The site on methionyl-tRNA formyltransferase posed a mixed chemical problem. It consisted mostly of loops, where acidic and basic side chains lay among hydrophobic ones and exposed backbone. A binder had to cover the greasy patches while leaving the polar groups with suitable partners. All structures and effects on binding described here were computed with a model that predicts structures and assesses their interfaces; none was measured.

Target sequence: MSAAAGPKVAFFASPAFALPVLEALRAEFEVVLVVAQPDKPVGRGLKLTPPPVAARAAELGLPLAQPHKLRGNADFAAQLRDSGADVAVTCAYGKILPAGVLEIPRFGFLNTHTSLLPRYRGAAPIQWALIRGETVTGTTIMQTDEGMDTGPVLLQEELPIRPEWTSVELSAALSEQAAALIVRALRTLETLTPQPQDEAQATHAPLLVKEDGFVRWADPAQAVLDRFRGVAAWPQTTAFFGGKRLKLAGLTLGQGKGQPGKVLQVGAGGLTVACGEGAVCIATVQPEAKKAQPAQVWAQGQNVEQGARFDLWEPPQG

Starting minibinder, 63 residues: MSVYERTYRMFEEDLAQMLRQFLEENGGDPDNPDYKDLKEDAAERLEAFRRKMERLEREDARR

Predicted structure:
């Protein structure tokens, strides 16, 4: 392809995170096919709803495919081939891409991964960067290969993490960075030299589970806060008190020390709770199946006073 | 354990976790066709990745 013409792009993506990437690709290149997950039931009414990328592609009049299955799907493979795509771009698409699909575009598949690969390979790089206390993360554009996030790197850009950000704010910033970086990668594709990743530097960002949101009161206060920031969108911060689940919100660093999980103060600003080192302040509590309420109000209603203690939880060994 | 074996085990666990989570979210039925598809996709990808890690390990040993 020539630099003046630019490649024809097939875009594989589903969630709202990928919308800035779609807009940037549409503005700069010919997007010949958008591939998104099928419509799914959402909300209380379980209304069948297109993924955000599918809805946006329809609004823009872009060709759209929503295959339920990729492996062995001859109709989809023909559709991708007939689209004339020179390259495919993935951004949070959500299916494993079979070798037969990966081979169809002549320049292959490029993935937008929201970490500084080889660090934070896996499904949840944004969240794990926060949970593990990183102050810098970034976006990597890489060629997709047979592994998960193991292919050679084409471009990479750092992004400083502001201390007050949760995964919500960080995701938005990384989405904008990914949009700019993929355009740059596609403009320079034929001059970029793919760089193999250093396997010795690889770290892992596995898919989050509900237990990743459980407060580990024995951790230092900053680690408790880092986890809160990382799980803010899902699974959210969960603690246990008297065997009952509580969602916690509005966590900040607090003052004082004590045994992990011990309530040090109940006041208008919330509950101050000791960690393994230091303390956090909790502004909001949401008991299971109830509305969120100020932490002080919850404590008054439950007769929780200074000296009360949250249940301790630790991850299983192994 | 070599770095290549460790990387393979992390990927294997990632895929296993994806499969477990799919079952939990979809009624726990191992005969769900979408689950069967995911399982086959994961197995194919894992085998391809195993071959890549073995190649890289052999190449590293020759240096």
């Amino acid at each position: 392809m020539s630099a003046a013409a630019g490649p024809k792009v097939a875009f594989f993506a589903s969630p709202a995170f990928a919308l800035p990437v779609l807009e940037a690709l549409r503005a700069e290149f010919e997007v010949v096919l958008v591939v998104a997950q099928p419509d799914k039931p959402v909300g209380r009414g379980l209304k069948l709803t297109p993924p955000p990328v599918a809805a946006r592609a329809a609004e823009l009049g872009l060709p759209l495919a929503q295959p339920h299955k990729l492996r062995g799907n001859a109709d989809f493979a023909a559709q991708l081939r007939d689209s004339g795509a020179d390259v495919a771009v993935t951004c949070a698409y959500g299916k494993i891409l079979p070798a037969g699909v990966l081979e169809i575009p002549r320049f292959g598949f490029l993935n937008t991964h929201t970490s500084l690969l080889p660090r934070y390979r896996g499904a949840a790089p944004i969240q794990w960067a926060l949970i593990r206390g990183e102050t810098v993360t970034g976006t990597t554009i890489m060629q997709t290969d047979e592994g998960m996030d193991t292919g050679p790197v084409l471009l990479q850009e750092e992004l400083p993490i502001r201390p007050e950000w949760t995964s919500v704010e960080l995701s938005a910033a990384l989405s904008e960075q990914a949009a700019a970086l993929i355009v740059r990668a596609l403009r320079t594709l034929e001059t970029l030299t793919p760089q193999p990743q250093d396997e010795a530097q690889a770290t892992h960002a596995p898919l989050l589970v509900k237990e990743d949101g459980f407060v580990r009161w024995a951790d230092p206060a900053q680690a408790v806060l880092d986890r809160f920031r990382g799980v803010a969108a899902w699974p959210q911060t969960t603690a246990f008190f008297g065997g009952k689940r509580l969602k916690l919100a509005g966590l900040t660093l607090g003052q004082g020390k004590g045994q992990p999980g011990k309530v040090l103060q109940v006041g208008a600003g919330g509950l101050t709770v000791a960690c393994g080192e230091g303390a956090v302040c909790i502004a909001t509590v949401q008991p299971e199946a109830k509305k969120a309420q100020p932490a002080q109000v919850w404590a008054q209603g439950q007769n929780v006073e200074q000296g009360a203690r949250f249940d301790l939880w630790e991850p299983p060994q192994g | 354990m070599s770095v290549y074996e460790r990387t393979y085990r992390m990927f294997e666990e990632d895929l296993a976790q994806m499969l477990r989570q799919f079952l939990e979210e979809n009624g726990g039925d191992p005969d769900n066709p979408d689950y069967k598809d995911l399982k086959e996709d994961a197995a194919e990808r894992l085998e391809a990745f195993r071959r890549k890690m073995e190649r890289l390990e052999r190449e590293d040993a020759r240096r």

The binder met the site with two helices. The first ran past target E199, A200, H204, M148 and L207, while the second faced target K69, R71, I96 and the loop from D145 to T150. Each candidate made one replacement in the template, meaning the best design up to that point.

## Candidate 1: R45->W's smaller counterpart, R45->N

Binder R45, in the second helix, lay against target I96 and E146 and hydrogen-bonded to the backbone of L97 and E146. With asparagine there, predicted affinity was essentially unchanged, and the template was kept. N45 retained only the I96 contact, while binder K52 gained a hydrogen bond to target T150. That bond may have offset some of what the shorter side chain gave up.

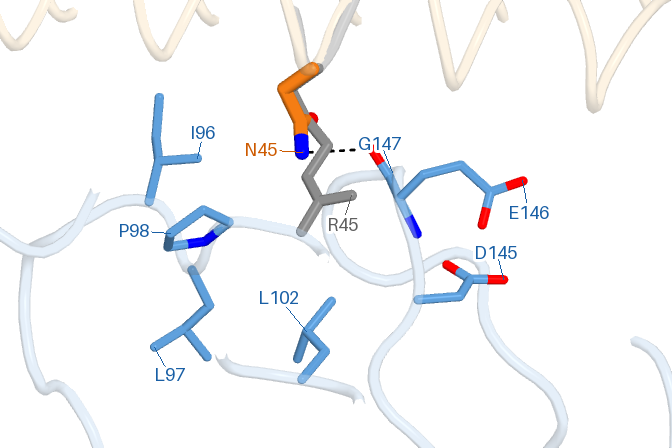
R45->N near target I96, L97 and E146, with the old side chain gray, the new one orange and target residues blue. These views use one predicted model apiece and draw its polar contacts as dashes; the discussion ignores those that don't recur across predictions.

## Candidate 2: T7->K

In the first helix, binder T7 only grazed target R121 and E199. Lysine was strongly disfavored by the calculation and was dropped. The model could not place this candidate reliably, so its contacts were unknown. A long, positive side chain may have been hard to accommodate beside R121.

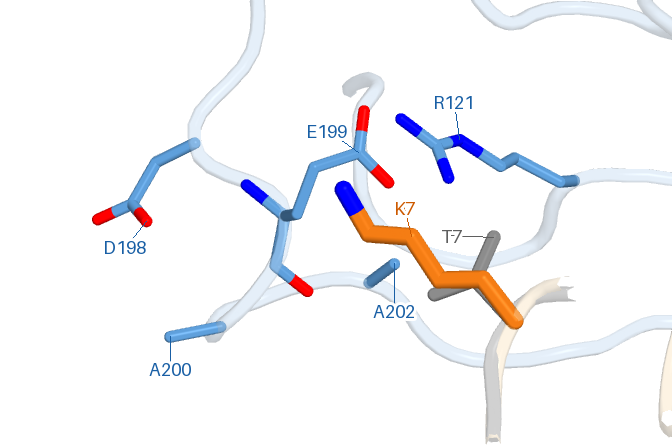
T7->K laid onto the template's pose, near target R121 and E199.

## Candidate 3: E44->R

Binder E44 sat in the second helix, just within reach of target R71. Reversing its charge was predicted to weaken binding, so glutamate stayed. No dependable arrangement of the complex emerged. Since binder E40 and D41 both formed salt bridges with R71, an added arginine plausibly disturbed an acidic patch suited to that residue.

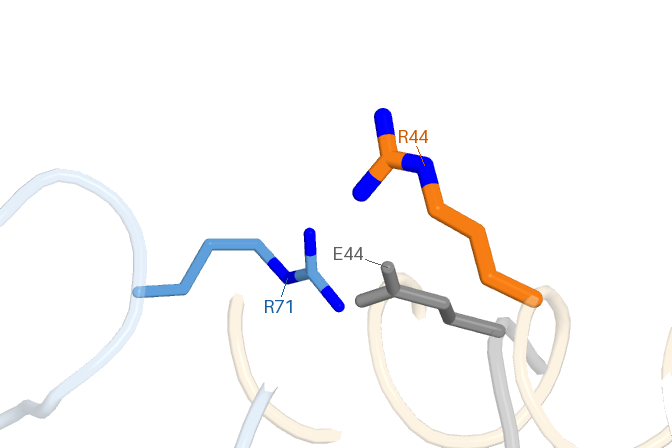
E44->R beside target R71.

## Candidate 4: F49->A

The ring of binder F49, in the second helix, rested on target G147 and T150. The modelled interface improved when it was cut back to alanine, and this candidate became the template.

A49 itself made only marginal contact with target E146. Elsewhere, binder T7 gained a hydrogen bond to target R121, while binder D37 lost its salt bridge to K69 and binder R45 its close contact with E146. Removing the ring may have let the binder settle differently against the loop, although this mix of gains and losses gave no clear explanation.

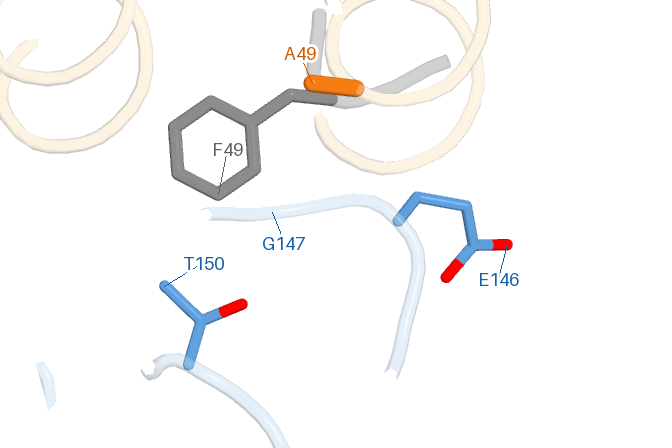
F49->A with target E146, G147 and T150.

## Candidate 5: K52->E

Further along the second helix, binder K52 formed a salt bridge with target D145, touched E146 and hydrogen-bonded to T150. Predicted affinity decreased sharply with glutamate, and lysine was retained. The binder's position became uncertain in the model. The likely cause was a negative charge facing two acidic residues, which would turn attraction into repulsion.

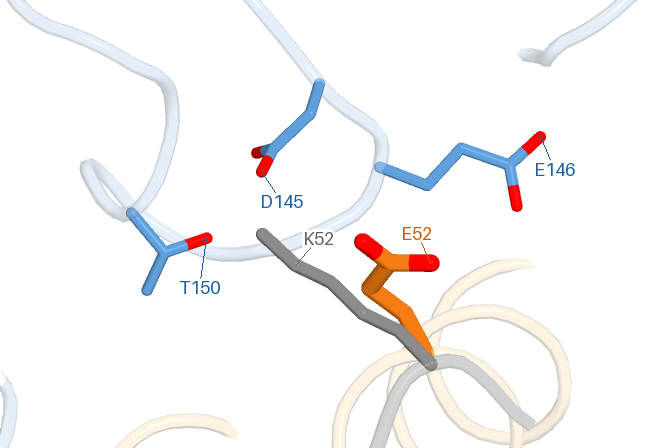
K52->E with target D145, E146 and T150.

## Candidate 6: Y4->S

Near the start of the first helix, binder Y4 leaned against target E199. The replacement was predicted to destabilize the complex severely and was not kept. S4 had no persistent contact with the target. Serine preserved a hydroxyl group, so the missing feature was probably the reach and broad surface of the ring.

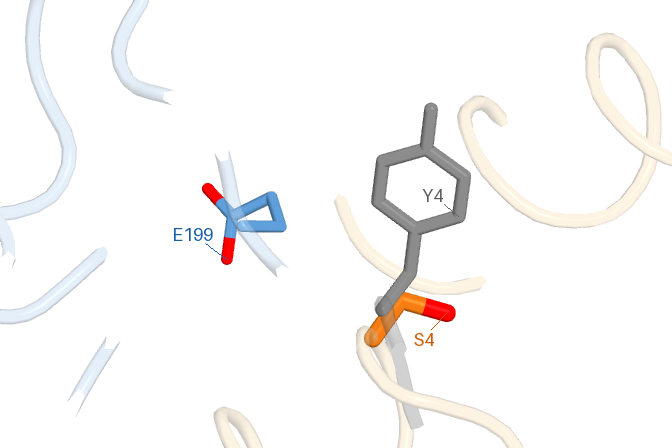
Y4->S beside target E199.

## Candidate 7: K52->H

Histidine next replaced binder K52, the lysine that engaged target D145, E146 and T150. The calculation showed no real preference, and the template stood. H52 hydrogen-bonded to D145 and lay against both acidic residues, while binder M53 came into contact with T150. Taken with the glutamate result, this suggested that a hydrogen-bond donor for D145 could serve without a full positive charge.

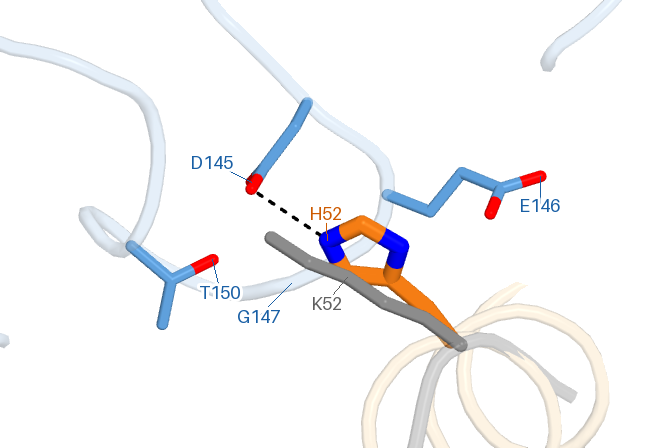
K52->H among target D145, E146, G147 and T150.

## Candidate 8: D14->H

Binder D14, midway along the first helix, touched target M148 and H204 and hydrogen-bonded to the latter. Histidine was predicted to strengthen binding greatly, and it joined A49 in the template.

H14 kept only the M148 contact, and binder R45 regained its close contact with target E146. These contacts did not account for so large a gain. One possibility was that a largely neutral ring cost less to shield from water beside the methionine than a charged carboxylate did, enough to outweigh the lost hydrogen bond.

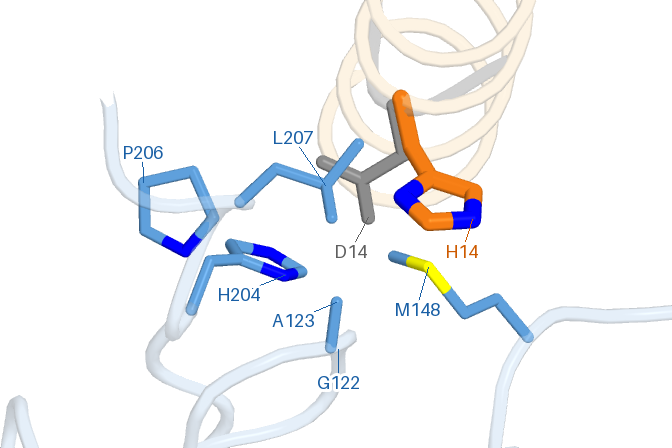
D14->H with target M148, H204, P206 and L207.

## Candidate 9: A48->K

The methyl group of binder A48, in the second helix, sat against target E146. With lysine, the modelled interface deteriorated badly, so alanine remained. K48 reached target A99 as well as E146 but formed no salt bridge, and binder K52 lost its hydrogen bond to target T150. The extra bulk probably hindered the helix's close approach to the loop, despite the apparently complementary charge.

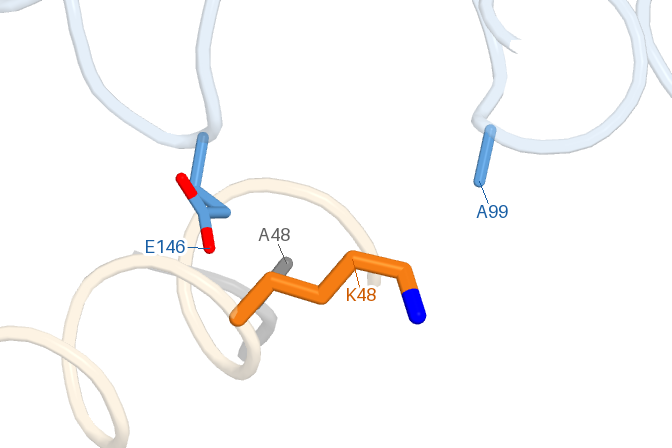
A48->K near target A99 and E146.

## Candidate 10: E5->Q

Binder E5, in the first helix, had no lasting contact with the target. Its replacement left predicted affinity about where it was, and the template did not change. Q5 likewise stayed clear of the target, which probably explained why removing the charge mattered so little.

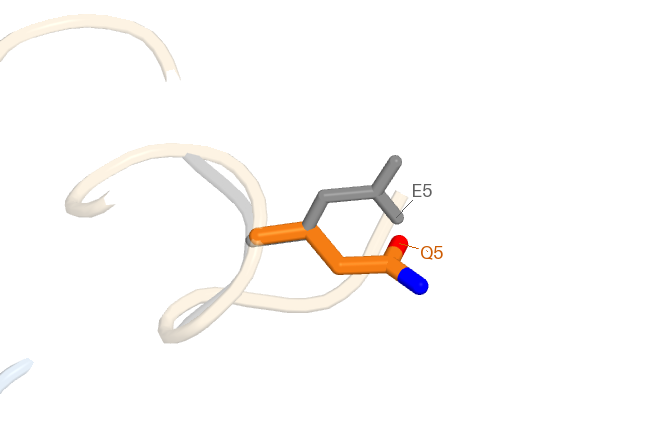
E5->Q, with no target residue close enough to be drawn.

## Candidate 11: V3->I

At the tip of the first helix, binder V3 nestled against target E199 and A200. Isoleucine was disfavored by the calculation and set aside. I3 touched the same residues, so the contacts left the result unexplained. There may have been too little room for a longer branch against this helical part of the target.

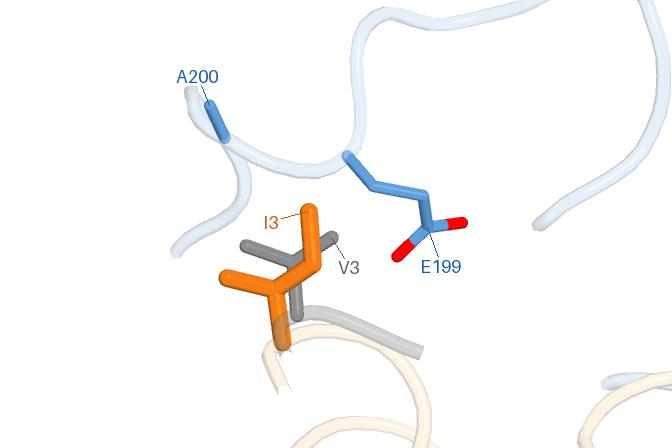
V3->I with target E199 and A200.

## Candidate 12: R45->W

In the current template, binder R45 touched target I96 and E146 and hydrogen-bonded to the backbone of L97, D145, E146 and G147. Predicted affinity decreased with tryptophan, and arginine was kept.

W45 lay against target I96, G147 and M148 without any of those bonds. Binder F11 gained contact with target T150, while binder D37 lost touch with K69. Asparagine had also surrendered backbone bonds without penalty, albeit in an earlier template, so the trouble may have been a bulky ring covering polar backbone.

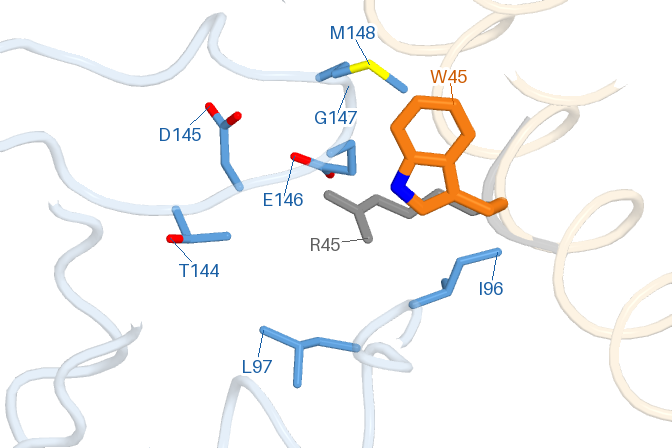
R45->W among target I96, L97, E146, G147 and M148.

## Candidate 13: F11->Y

Binder F11, in the first helix, covered target G147 and M148. Adding a hydroxyl was predicted to weaken binding greatly, and phenylalanine stayed. Y11 had the same partners, and binder K52 gained close contact with target D145, so the contacts revealed no obvious defect. The hydroxyl may have been crowded or buried without a hydrogen-bond partner.

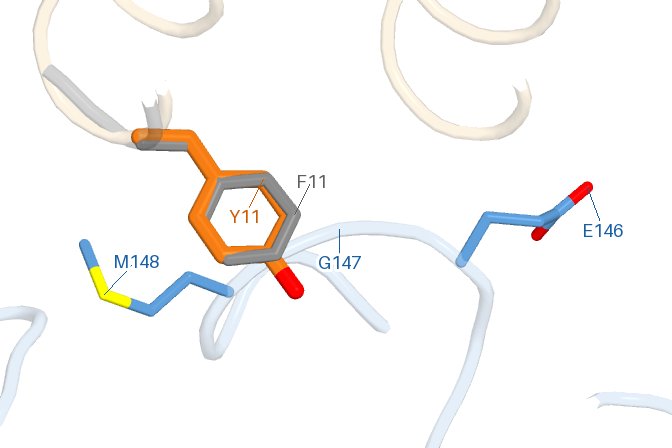
F11->Y with target E146, G147 and M148.

## Candidate 14: M10->F

Binder M10, also in the first helix, rested against target H204. The modelled interface neither improved nor deteriorated appreciably, and the template kept methionine. F10 spread across target R121, G122, H204 and P206, while binder R45 lost its close contact with E146. The wider footprint may have been balanced by a poorer fit elsewhere.

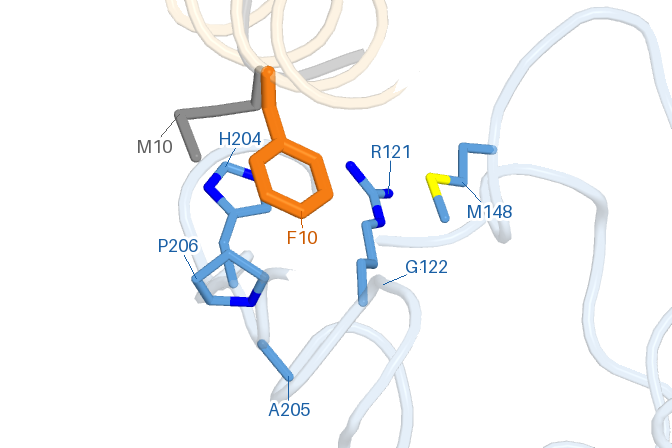
M10->F with target R121, G122, H204 and P206.

## The resulting design and the site's preferences

The best design was candidate 8, carrying F49->A and D14->H. Its interface was modelled with confidence, and it was predicted to bind far more strongly than the starting design.

Final sequence: MSVYERTYRMFEEHLAQMLRQFLEENGGDPDNPDYKDLKEDAAERLEAARRKMERLEREDARR

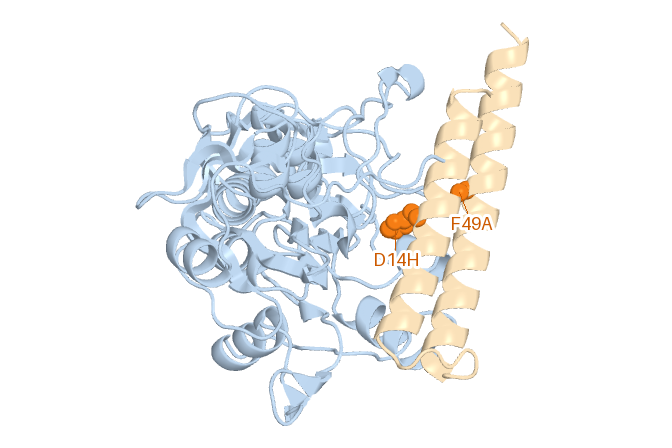
The whole final complex, with the target pale blue, the binder pale orange and the side chains from F49->A and D14->H as orange spheres.

On the binder's first helix, the predictions favored valine over isoleucine at position 3 and tyrosine over serine at 4, both against target E199. They preferred threonine to lysine at 7, where it hydrogen-bonded to target R121 and E199. Beside target M148, they favored a ring without a hydroxyl at 11 and histidine over aspartate at 14. Position 10 accepted either hydrophobic side chain tried, and position 5 tolerated losing its charge. Binder Q17 and M18 contacted target L207 and I96, respectively, but were never varied.

On the second helix, the predictions favored keeping an acidic face toward target R71. Binder D37, E40 and D41 supplied the salt bridges, though only neighboring E44 was tested. Against the target loop from D145 to T150, they favored alanine at binder positions 48 and 49, a polar side chain such as arginine at 45, and a hydrogen-bond donor, lysine or histidine, at 52. The features to avoid there, by the same predictions, were positive charge at 44, negative charge at 52, a long side chain at 48, and bulky rings at 45 or 49.